Nanobody design against a Bacillales DUF4240 protein

The target was a DUF4240 domain-containing protein from Bacillales, possibly just one domain of it. The site combined helical stretches and neighbouring loops, with many acidic side chains around a few hydrophobic ones.

Target sequence: MDKQTFWQLINQSRQQEEPEEWLLEVLSSKGEDAAVGFEYMVRSLMQKSYMSSLWGAAYVLMDGCSDDTFDYFRGWLIAQGEEVFNKVLQNHEYLAEYISEENLDEEGYPQNEELLTVGLDTLTVMRTGDIDWDDDVWAAMDDALQKLGLVESHRIELDWEEEDLPERFPRLWKRFGEDPLPLDLDEE

The starting binder was a 121-residue nanobody: QVQLVESGGGLVQAGDSLRLSCAASGLTDGMLTEGWFRQAPGREREFVASIFVKDGATYGTDSVKGRFAISRDNAKNTMYLQMNSLKPEDTAVYYCAALGYLGRGNWKQYWGQGTQVTVSS

The predicted pose of the binder on its target:
């Protein structure tokens, strides 16, 4: 799956009531190679966005950011589409302008775990007729990704401390520093 | 409520054909797939074939490929498994199933009660 096709699928999915279920349906109709290609693209973008500085930005947004929360945040960032993804990687403070009620999850967070499983879930449903984890499907996906040249990244060490973040991200701090996500959707 | 009811099982000889039916009720717009599983004595339940509800795409396990065909009659809410060139190793309880998306990353597999297929040599 090339980059242009991937981002077209992401953009189309955003118009659906259930974006990740829709992606699963579309990928299954295209075949197993499409599911593998989608998984490759997601993992590649997850590696590209695995940055100490972006983690610091996410930490300001949510008043903390664990390893898992950072994974879900990057899933959400991919789900916003190519333009937003690239703008945020180039300038993390764009998040201070971009974030609004309409682009957050129903709990008020910039998190999307479900997107991270679409590729594997598609292959699993195609081969097993169910969504439940299957060791043989996982092994087949892993083998296919290695043949495509996917290189796993190492864990990073953070190059910031919490006290540095207000100066490092002044626009994010101005909006979220004393009023972190989630947004209070009930008061609106 | 989702209900799945199989019919059409029985005793046949190797080389015969048999058609299973699955009558469905209570299905929602969140249904992704409908399909067939089977379980032979002493073995784990295994996937046989499925059909994607919205686009009609079909998948089947290699051991039945070219012999079994899954189809759906949308007007009757009924799914069929056409089994041709039956072999003794096809002997199993056959289950109709449906996979639905409940939202927020939640999925549910629904099961019928099963119908026995026995293929004698």
């Amino acid at each position: 799956m090339d980059k242009q096709t991937f981002w077209q699928l992401i953009n189309q999915s955003r118009q659906q009531e259930e974006p990740e279920e829709w992606l699963l349906e579309v990928l299954s109709s295209k075949g197993e190679d499409a599911a593998v290609g989608f998984e490759y693209m997601v993992r590649s973008l997850m590696q590209k966005s695995y940055m100490s500085s972006l983690w610091g930005a996410a930490y300001v947004l949510m008043d903390g950011c664990s390893d898992d929360t950072f994974d879900y945040f990057r899933g959400w960032l991919i789900a916003q589409g190519e333009e937003v993804f690239n703008k945020v990687l180039q300038n993390h403070e764009y998040l201070a302008e971009y974030i609004s009620e309409e682009n957050l999850d129903e709990e008020g967070y910039p998190q999307n775990e479900e997107l991270l499983t679409v590729g594997l879930d598609t292959l699993t449903v195609m081969r097993t007729g169910d969504i439940d984890w299957d060791d043989d499907v996982w092994a087949a996906m892993d083998d296919a990704l290695q043949k495509l040249g996917l290189v796993e990244s190492h864990r990073i060490e953070l190059d910031w401390e919490e006290e540095d973040l207000p100066e490092r991200f002044p626009r994010l701090w101005k909006r979220f520093g004393e009023d972190p996500l989630p947004l209070d959707l009930d008061e609106e | 409520q989702v209900q799945l009811v199989e019919s059409g099982g029985g005793l046949v000889q190797a080389g015969d054909s048999l058609r299973l039916s699955c009558a469905a009720s209570g299905l929602t717009d969140g249904m992704l797939t409908e399909g067939w599983f089977r379980q032979a004595p002493g073995r784990e339940r295994e996937f046989v074939a499925s059909i994607f509800v919205k686009d009609g795409a079909t998948y089947g396990t290699d051991s039945v490929k070219g012999r079994f065909a899954i189809s759906r009659d949308n007007a009757k809410n009924t799914m069929y498994l056409q089994m041709n060139s039956l072999k003794p190793e096809d002997t199993a309880v056959y289950y109709c199933a449906a996979l639905g998306y409940l939202g927020r990353g939640n999925w549910k597999q629904y099961w019928g009660q099963g119908t026995q297929v026995t293929v004698s040599s």

All structures and outcomes here were computed rather than measured. Numbering runs sequentially along each chain, not by an antibody scheme. Every replacement was in the binder, and each candidate was built on and compared with the current lead, initially the starting nanobody.

The first candidate combined L32P, Y59L and Y101F. In CDR1, L32 had rested on target L24, E25 and V125. In CDR2, Y59 had touched target M126 and hydrogen-bonded to the S28 backbone, while Y101 in CDR3 had met target E18, E21 and E114, hydrogen-bonding to the last. Upon these replacements, the complex was predicted to form far less readily. No reliable pose emerged. Losing both tyrosine hydroxyls could have mattered, as could proline's constraint on the loop.

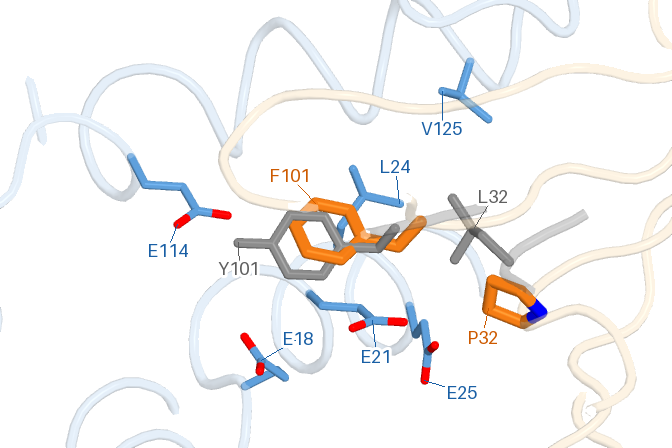
Y101F and L32P near target E21, L24, E25 and E114, with old side chains gray, new ones orange and target residues blue. Here and below, any dashes link polar atoms that lie close in one sampled model; the text goes by what most predictions agree on, which may be fewer bonds.

Next came K54R, L99N and W107F. K54 in CDR2 had formed a salt bridge with target E25. In CDR3, L99 had lain against target V125, D130 and I131, and W107 against E21, L24 and I131. The set appeared highly detrimental to predicted binding. The binder could not be placed confidently. Arginine kept the charge, so suspicion fell more on polar asparagine and the smaller ring beside hydrophobic surface.

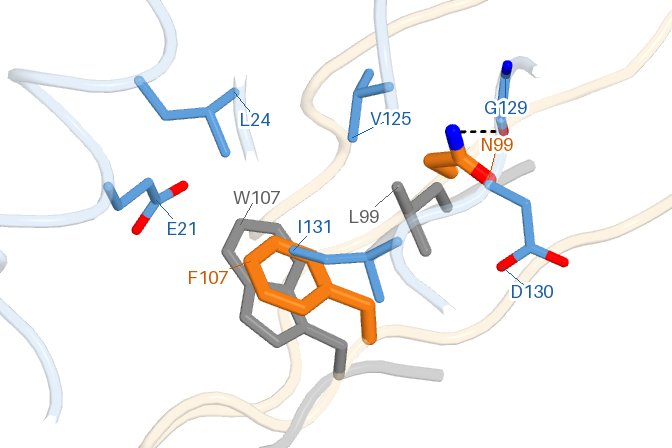
W107F and L99N beside target L24, V125 and I131.

G30L, Y101S and W107Y altered a CDR1 glycine with no stable contact and the two CDR3 aromatics that met target E21. With these in place, the binder was expected to bind much worse. L30 found no steady partner, S101 hydrogen-bonded to target E21 but left E18 and E114, and Y107 kept only I131. Binder L32 also lost target L24, and L99 lost D130. Shrinking both aromatics may have loosened the surrounding packing.

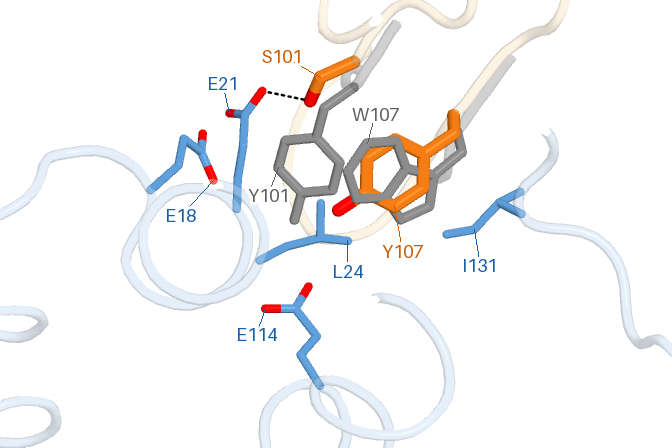
W107Y and Y101S with target E18, E21, E114 and I131.

Another candidate carried T33Q, R104N and G105R. T33 in CDR1 had only grazed target V125 and G129. In CDR3, R104 had paired with target E106, and the G105 backbone had hydrogen-bonded to E114. This binder was predicted to stick far worse than the current lead. Its placement was uncertain. Asparagine could not keep the salt bridge, and arginine may have crowded a loop shaped around glycine.

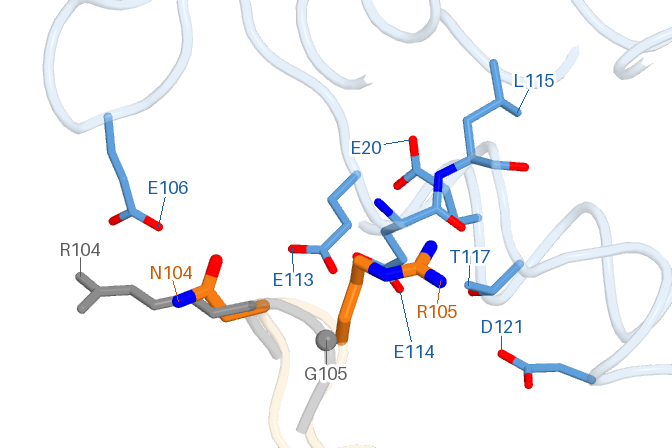
G105R and R104N laid onto the earlier design's pose, near target E106, E113 and E114.

R104K, W107Y and Q109R all lay in CDR3. R104 had bridged to target E106, W107 had covered E21, L24 and I131, and Q109 had touched D130 and hydrogen-bonded to the G129 backbone. On balance, predicted binding was about unaffected. K104 preserved the salt bridge, and R109 kept the hydrogen bond while pairing with target D130. Y107 touched only target I131, however, and binder L99 lost V125. Added charge pairing perhaps offset thinner packing. The lead stayed.

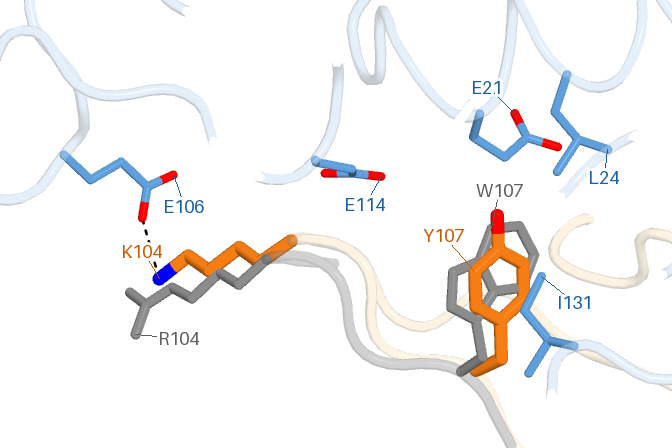
R104K and W107Y with target E21, L24, E106 and I131.

Y59N, Y101K and R104N replaced side chains that had bonded to the target's S28 backbone, E114 and E106, respectively. Against the current lead, they were predicted to leave a much poorer binder. No dependable pose resulted. Lysine suited the acidic neighbourhood in principle, but perhaps could not make up for the lost rings and the salt bridge at 104.

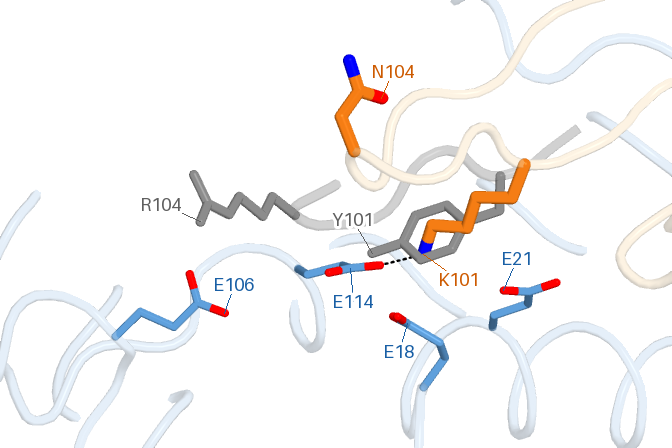
Y101K and R104N near target E18, E21, E106 and E114.

G30R, T33S and L99E followed. G30 had lacked a steady partner, T33 had brushed the target, and L99 had sat on target V125, D130 and I131. Upon this change, the modelled complex formed much less readily. The pose was unresolved. One likely liability was glutamate at 99, which would bring negative charge to hydrophobic residues and an aspartate.

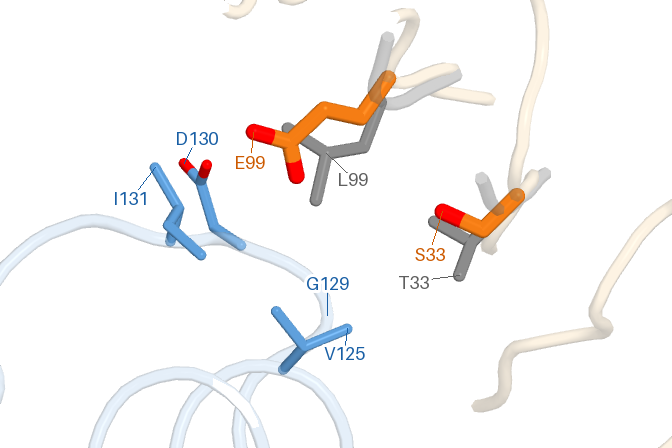
L99E and T33S laid onto the earlier design's pose, beside target V125, D130 and I131.

K54E, Y101I and G105D changed the binder's partner for target E25 and both residues that hydrogen-bonded to target E114. The combination appeared strongly detrimental to computed binding. No convincing arrangement was found. The new carboxylates would have faced target glutamates, making repulsion a reasonable explanation.

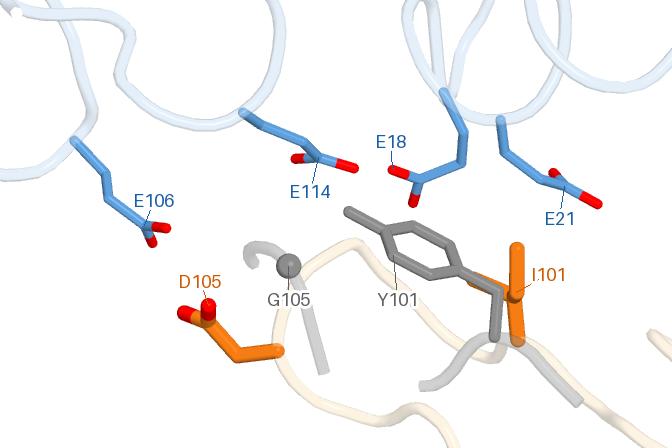
Y101I and G105D laid onto the earlier design's pose, near target E18, E21 and E114.

G30S, K54S and Y101A put small residues at the uncontacted glycine, the lysine paired with target E25, and the tyrosine spanning target E18, E21 and E114. The resulting binder was expected to bind far worse. Its position could not be established. Giving up the salt bridge and the ring together, with little added in return, may have left too weak a grip.

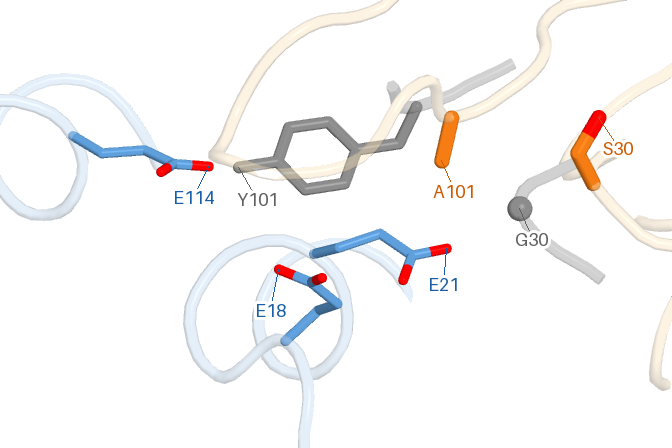
Y101A and G30S laid onto the earlier design's pose, with target E18, E21 and E114.

L32M, Y59T and L99I replaced the leucines flanking target V125 and the tyrosine that reached target S28 and M126. The binder bearing them was predicted to stick much worse than the current lead. There was no trustworthy pose. The leucine replacements preserved hydrophobicity, so side-chain shape may have mattered, or threonine may have been too short to stand in for Y59.

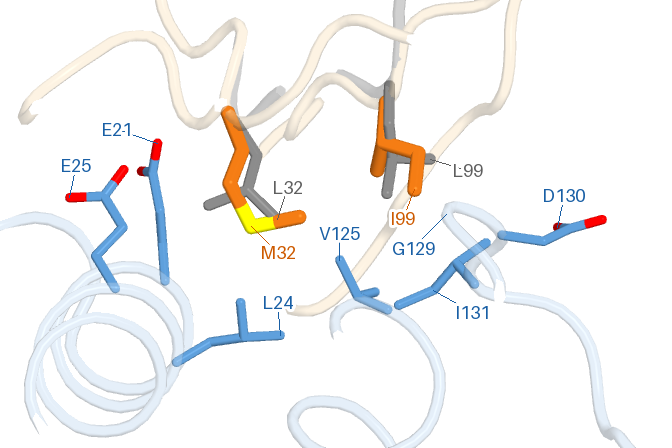
L99I and L32M with target L24, E25, V125 and I131.

G100L, R104K and W107Y again concerned CDR3. G100 had made no lasting contact, R104 had paired with target E106, and W107 had touched target E21, L24 and I131. Here the verdict was improved predicted binding, and all three replacements were carried into the new lead. K104 retained the salt bridge, Y107 met target L24 and I131, and L100 had no steady contact, so the contacts did not explain the gain. The same lysine and tyrosine had been roughly neutral alongside Q109R. Leucine may have steadied the loop, or keeping Q109 may have helped.

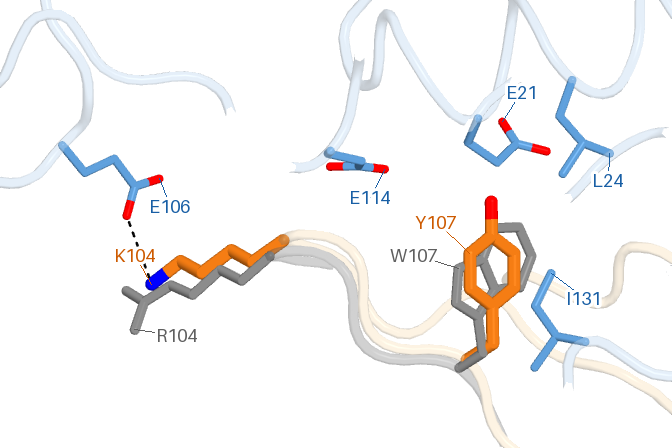
W107Y and R104K beside target L24, E106 and I131.

Y59K, Y101I and Y107A removed tyrosines that had contacted target S28 and M126, the E18, E21 and E114 cluster, and L24 and I131, respectively. Relative to the current lead, the prediction was a far poorer binder. It had no well-defined pose. So much aromatic surface went at once that no single loss could be blamed.

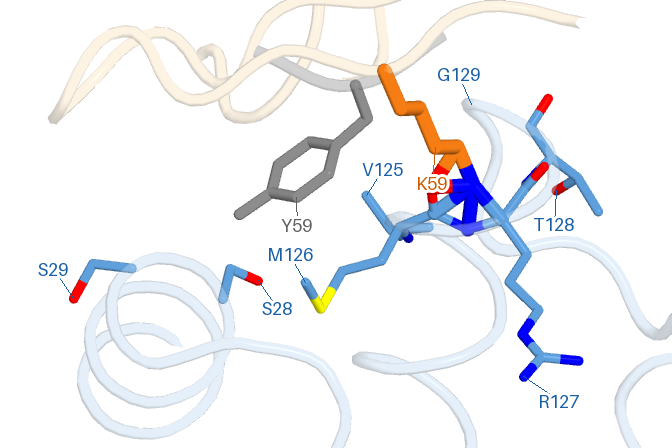
Y59K near target S28, V125 and M126.

Y101R, G105R and Y107L changed both hydrogen-bonding partners of target E114 and the ring on target L24 and I131. Upon these replacements, the complex was computed to form far less readily. No pose was credible. Positive charge near glutamates was apparently not enough, perhaps because the bulky arginines did not fit this loop.

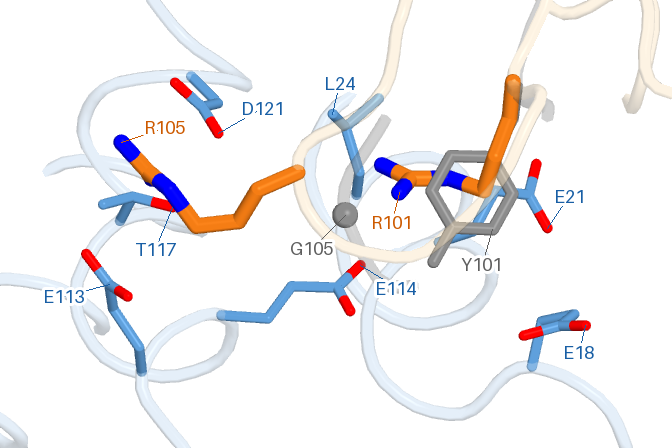
Y101R and G105R laid onto the earlier design's pose, near target E18, E21 and E114.

G30R, D55F and Y101A spanned all three CDRs. G30 had lacked stable contact, D55 in CDR2 had barely reached target S29, and Y101 had covered target E18, E21 and E114. Together they appeared beneficial to predicted binding, and all entered the new lead. R30 formed a salt bridge with target E21, F55 settled on E25, V26 and S29, and A101 touched E21. Binder F52 gained target M126, while K104 packed against E106 and made a backbone hydrogen bond to E18.

The smaller residue at 101 may have made room for R30, while F55 exchanged a negative charge near target E25 for packing surface. G30R and Y101A had each appeared in much poorer candidates, so their value probably depended on the accompanying replacements.

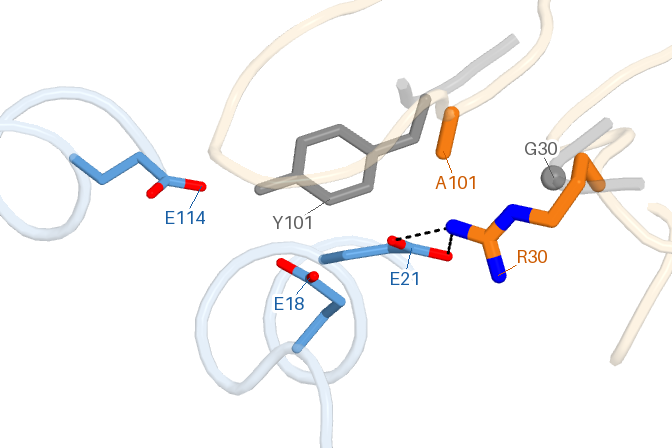
Y101A and G30R with target E18, E21 and E114.

F52Y, K54F and Y59L all fell in CDR2. F52 had rested on target S28, V125 and M126, K54 had paired with E25, and Y59 had touched M126 and bonded to the S28 backbone. With these in place, modelled binding was much worse. Y52 hydrogen-bonded to target S28 but left M126, F54 scarcely reached E25, and L59 kept only M126. Binder F55 lost target S29, though G103 gained a backbone hydrogen bond to E21. The new bonds seemingly could not replace those lost at 54 and 59.

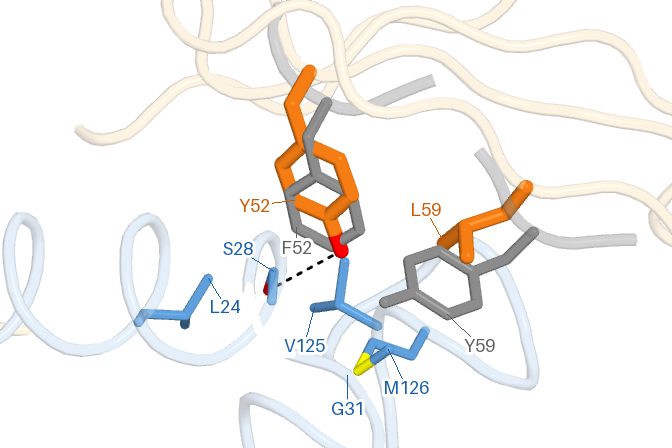
F52Y and Y59L beside target S28, V125 and M126.

R30Q, G105R and Y107R replaced the binder's salt bridge to target E21, its backbone link to E114, and a ring that by then touched only I131. This binder was predicted to stick far worse than the current lead. Q30 had no steady contact, and R105 touched target E114 without the hydrogen bond. R107 kept target I131 and paired with E21 and D121, but binder K104 lost both E18 and E106. The arginines probably rearranged CDR3 at too high a cost.

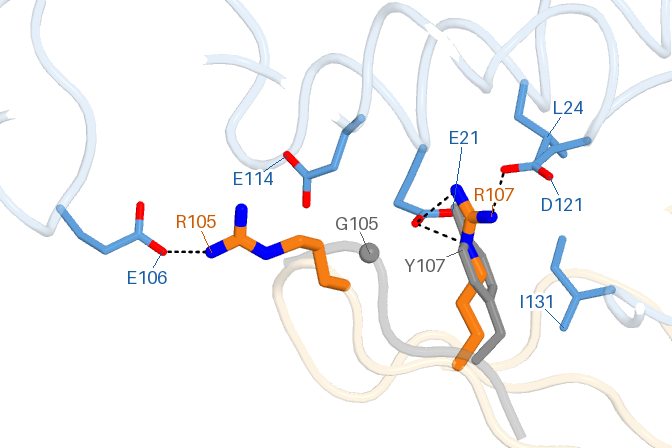
Y107R and G105R with target E21, E106, E114, D121 and I131.

R30S, L99E and G103D came next. R30 had paired with target E21, L99 had lain on V125 and I131, and G103 in CDR3 had skimmed E18. The computed result was much poorer binding. Neither S30 nor D103 held a contact, and E99 kept target I131 but left V125 and sat close to D130. Binder A57 took over target S29 from F55, and K104 lost its bond to E18. Repulsion and the missing salt bridge were likely contributors.

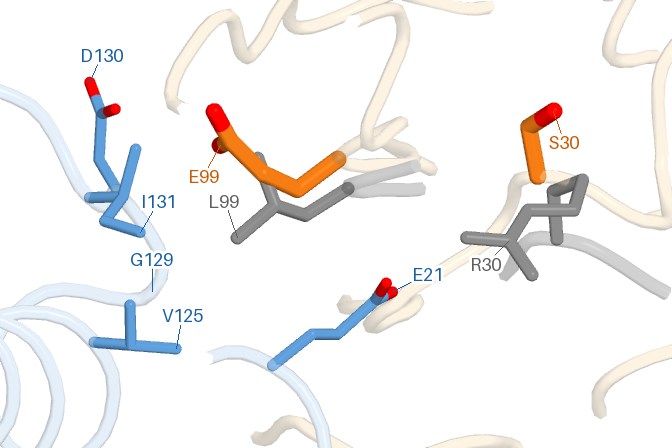
L99E and R30S near target E21, V125, D130 and I131.

S50T, F52I and F55Y returned to CDR2. S50 had grazed target V125, F52 had covered S28, V125 and M126, and F55 had lain along E25, V26 and S29. Against the current lead, they were predicted to leave an essentially unchanged binder, and were not kept. T50 made only glancing contacts, I52 retained just target S28, and Y55 matched the phenylalanine's contacts. Binder L32 lost target L24 and E25, and L99 lost V125. New contacts from binder F37 to target T128, A57 to S29 and Y59 to the G31 backbone may have compensated.

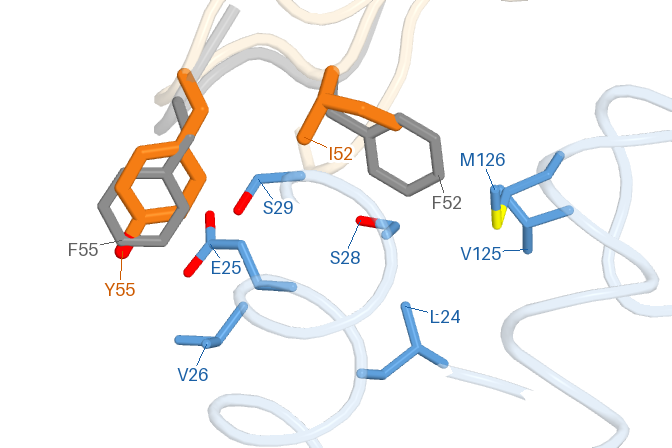
F55Y and F52I with target E25, V26, S28, S29 and V125.

The best design overall carried G30R, D55F, G100L, Y101A, R104K and W107Y. It was predicted to bind far better than the starting nanobody, with a confidently modelled interface.

Final sequence: QVQLVESGGGLVQAGDSLRLSCAASGLTDRMLTEGWFRQAPGREREFVASIFVKFGATYGTDSVKGRFAISRDNAKNTMYLQMNSLKPEDTAVYYCAALLALGKGNYKQYWGQGTQVTVSS

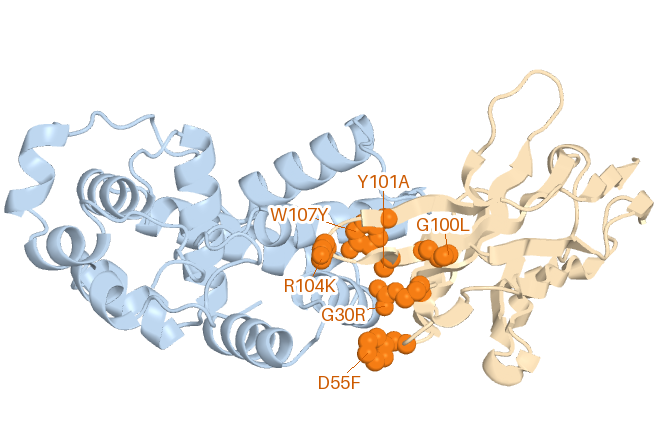
The whole final complex, with the target pale blue, the binder pale orange and side chains that differ from the start as orange spheres.

The predictions favored well-placed positive charges around a hydrophobic centre, although no replacement was tested alone. Binder R30, K54 and K104 paired with target E21, E25 and E106, and arginine also made the bridge at 104. Binder L32 covered target L24 and E25, L99 covered V125 and I131, and Y107 met I131, while framework F37 and F47 lay against the R127 to G129 stretch. An aromatic ring at binder 55 suited target E25, V26 and S29, and position 52 accepted isoleucine as well as phenylalanine in one combination. Binder Y59, G105 and Q109 supplied hydrogen bonds to target S28, E114 and G129. Alanine at 101 was favored in company with R30 and F55, and L100 accompanied a gain without steadily touching the target.

The predictions disfavored combinations that added acidic residues at binder 54, 99, 103 or 105, removed the positive charge at 30, 54 or 104, or replaced L32, Y59, L99 or G105. Extra arginines in CDR3 brought no predicted gain, which suggests that charge helped only where the loop could accommodate it.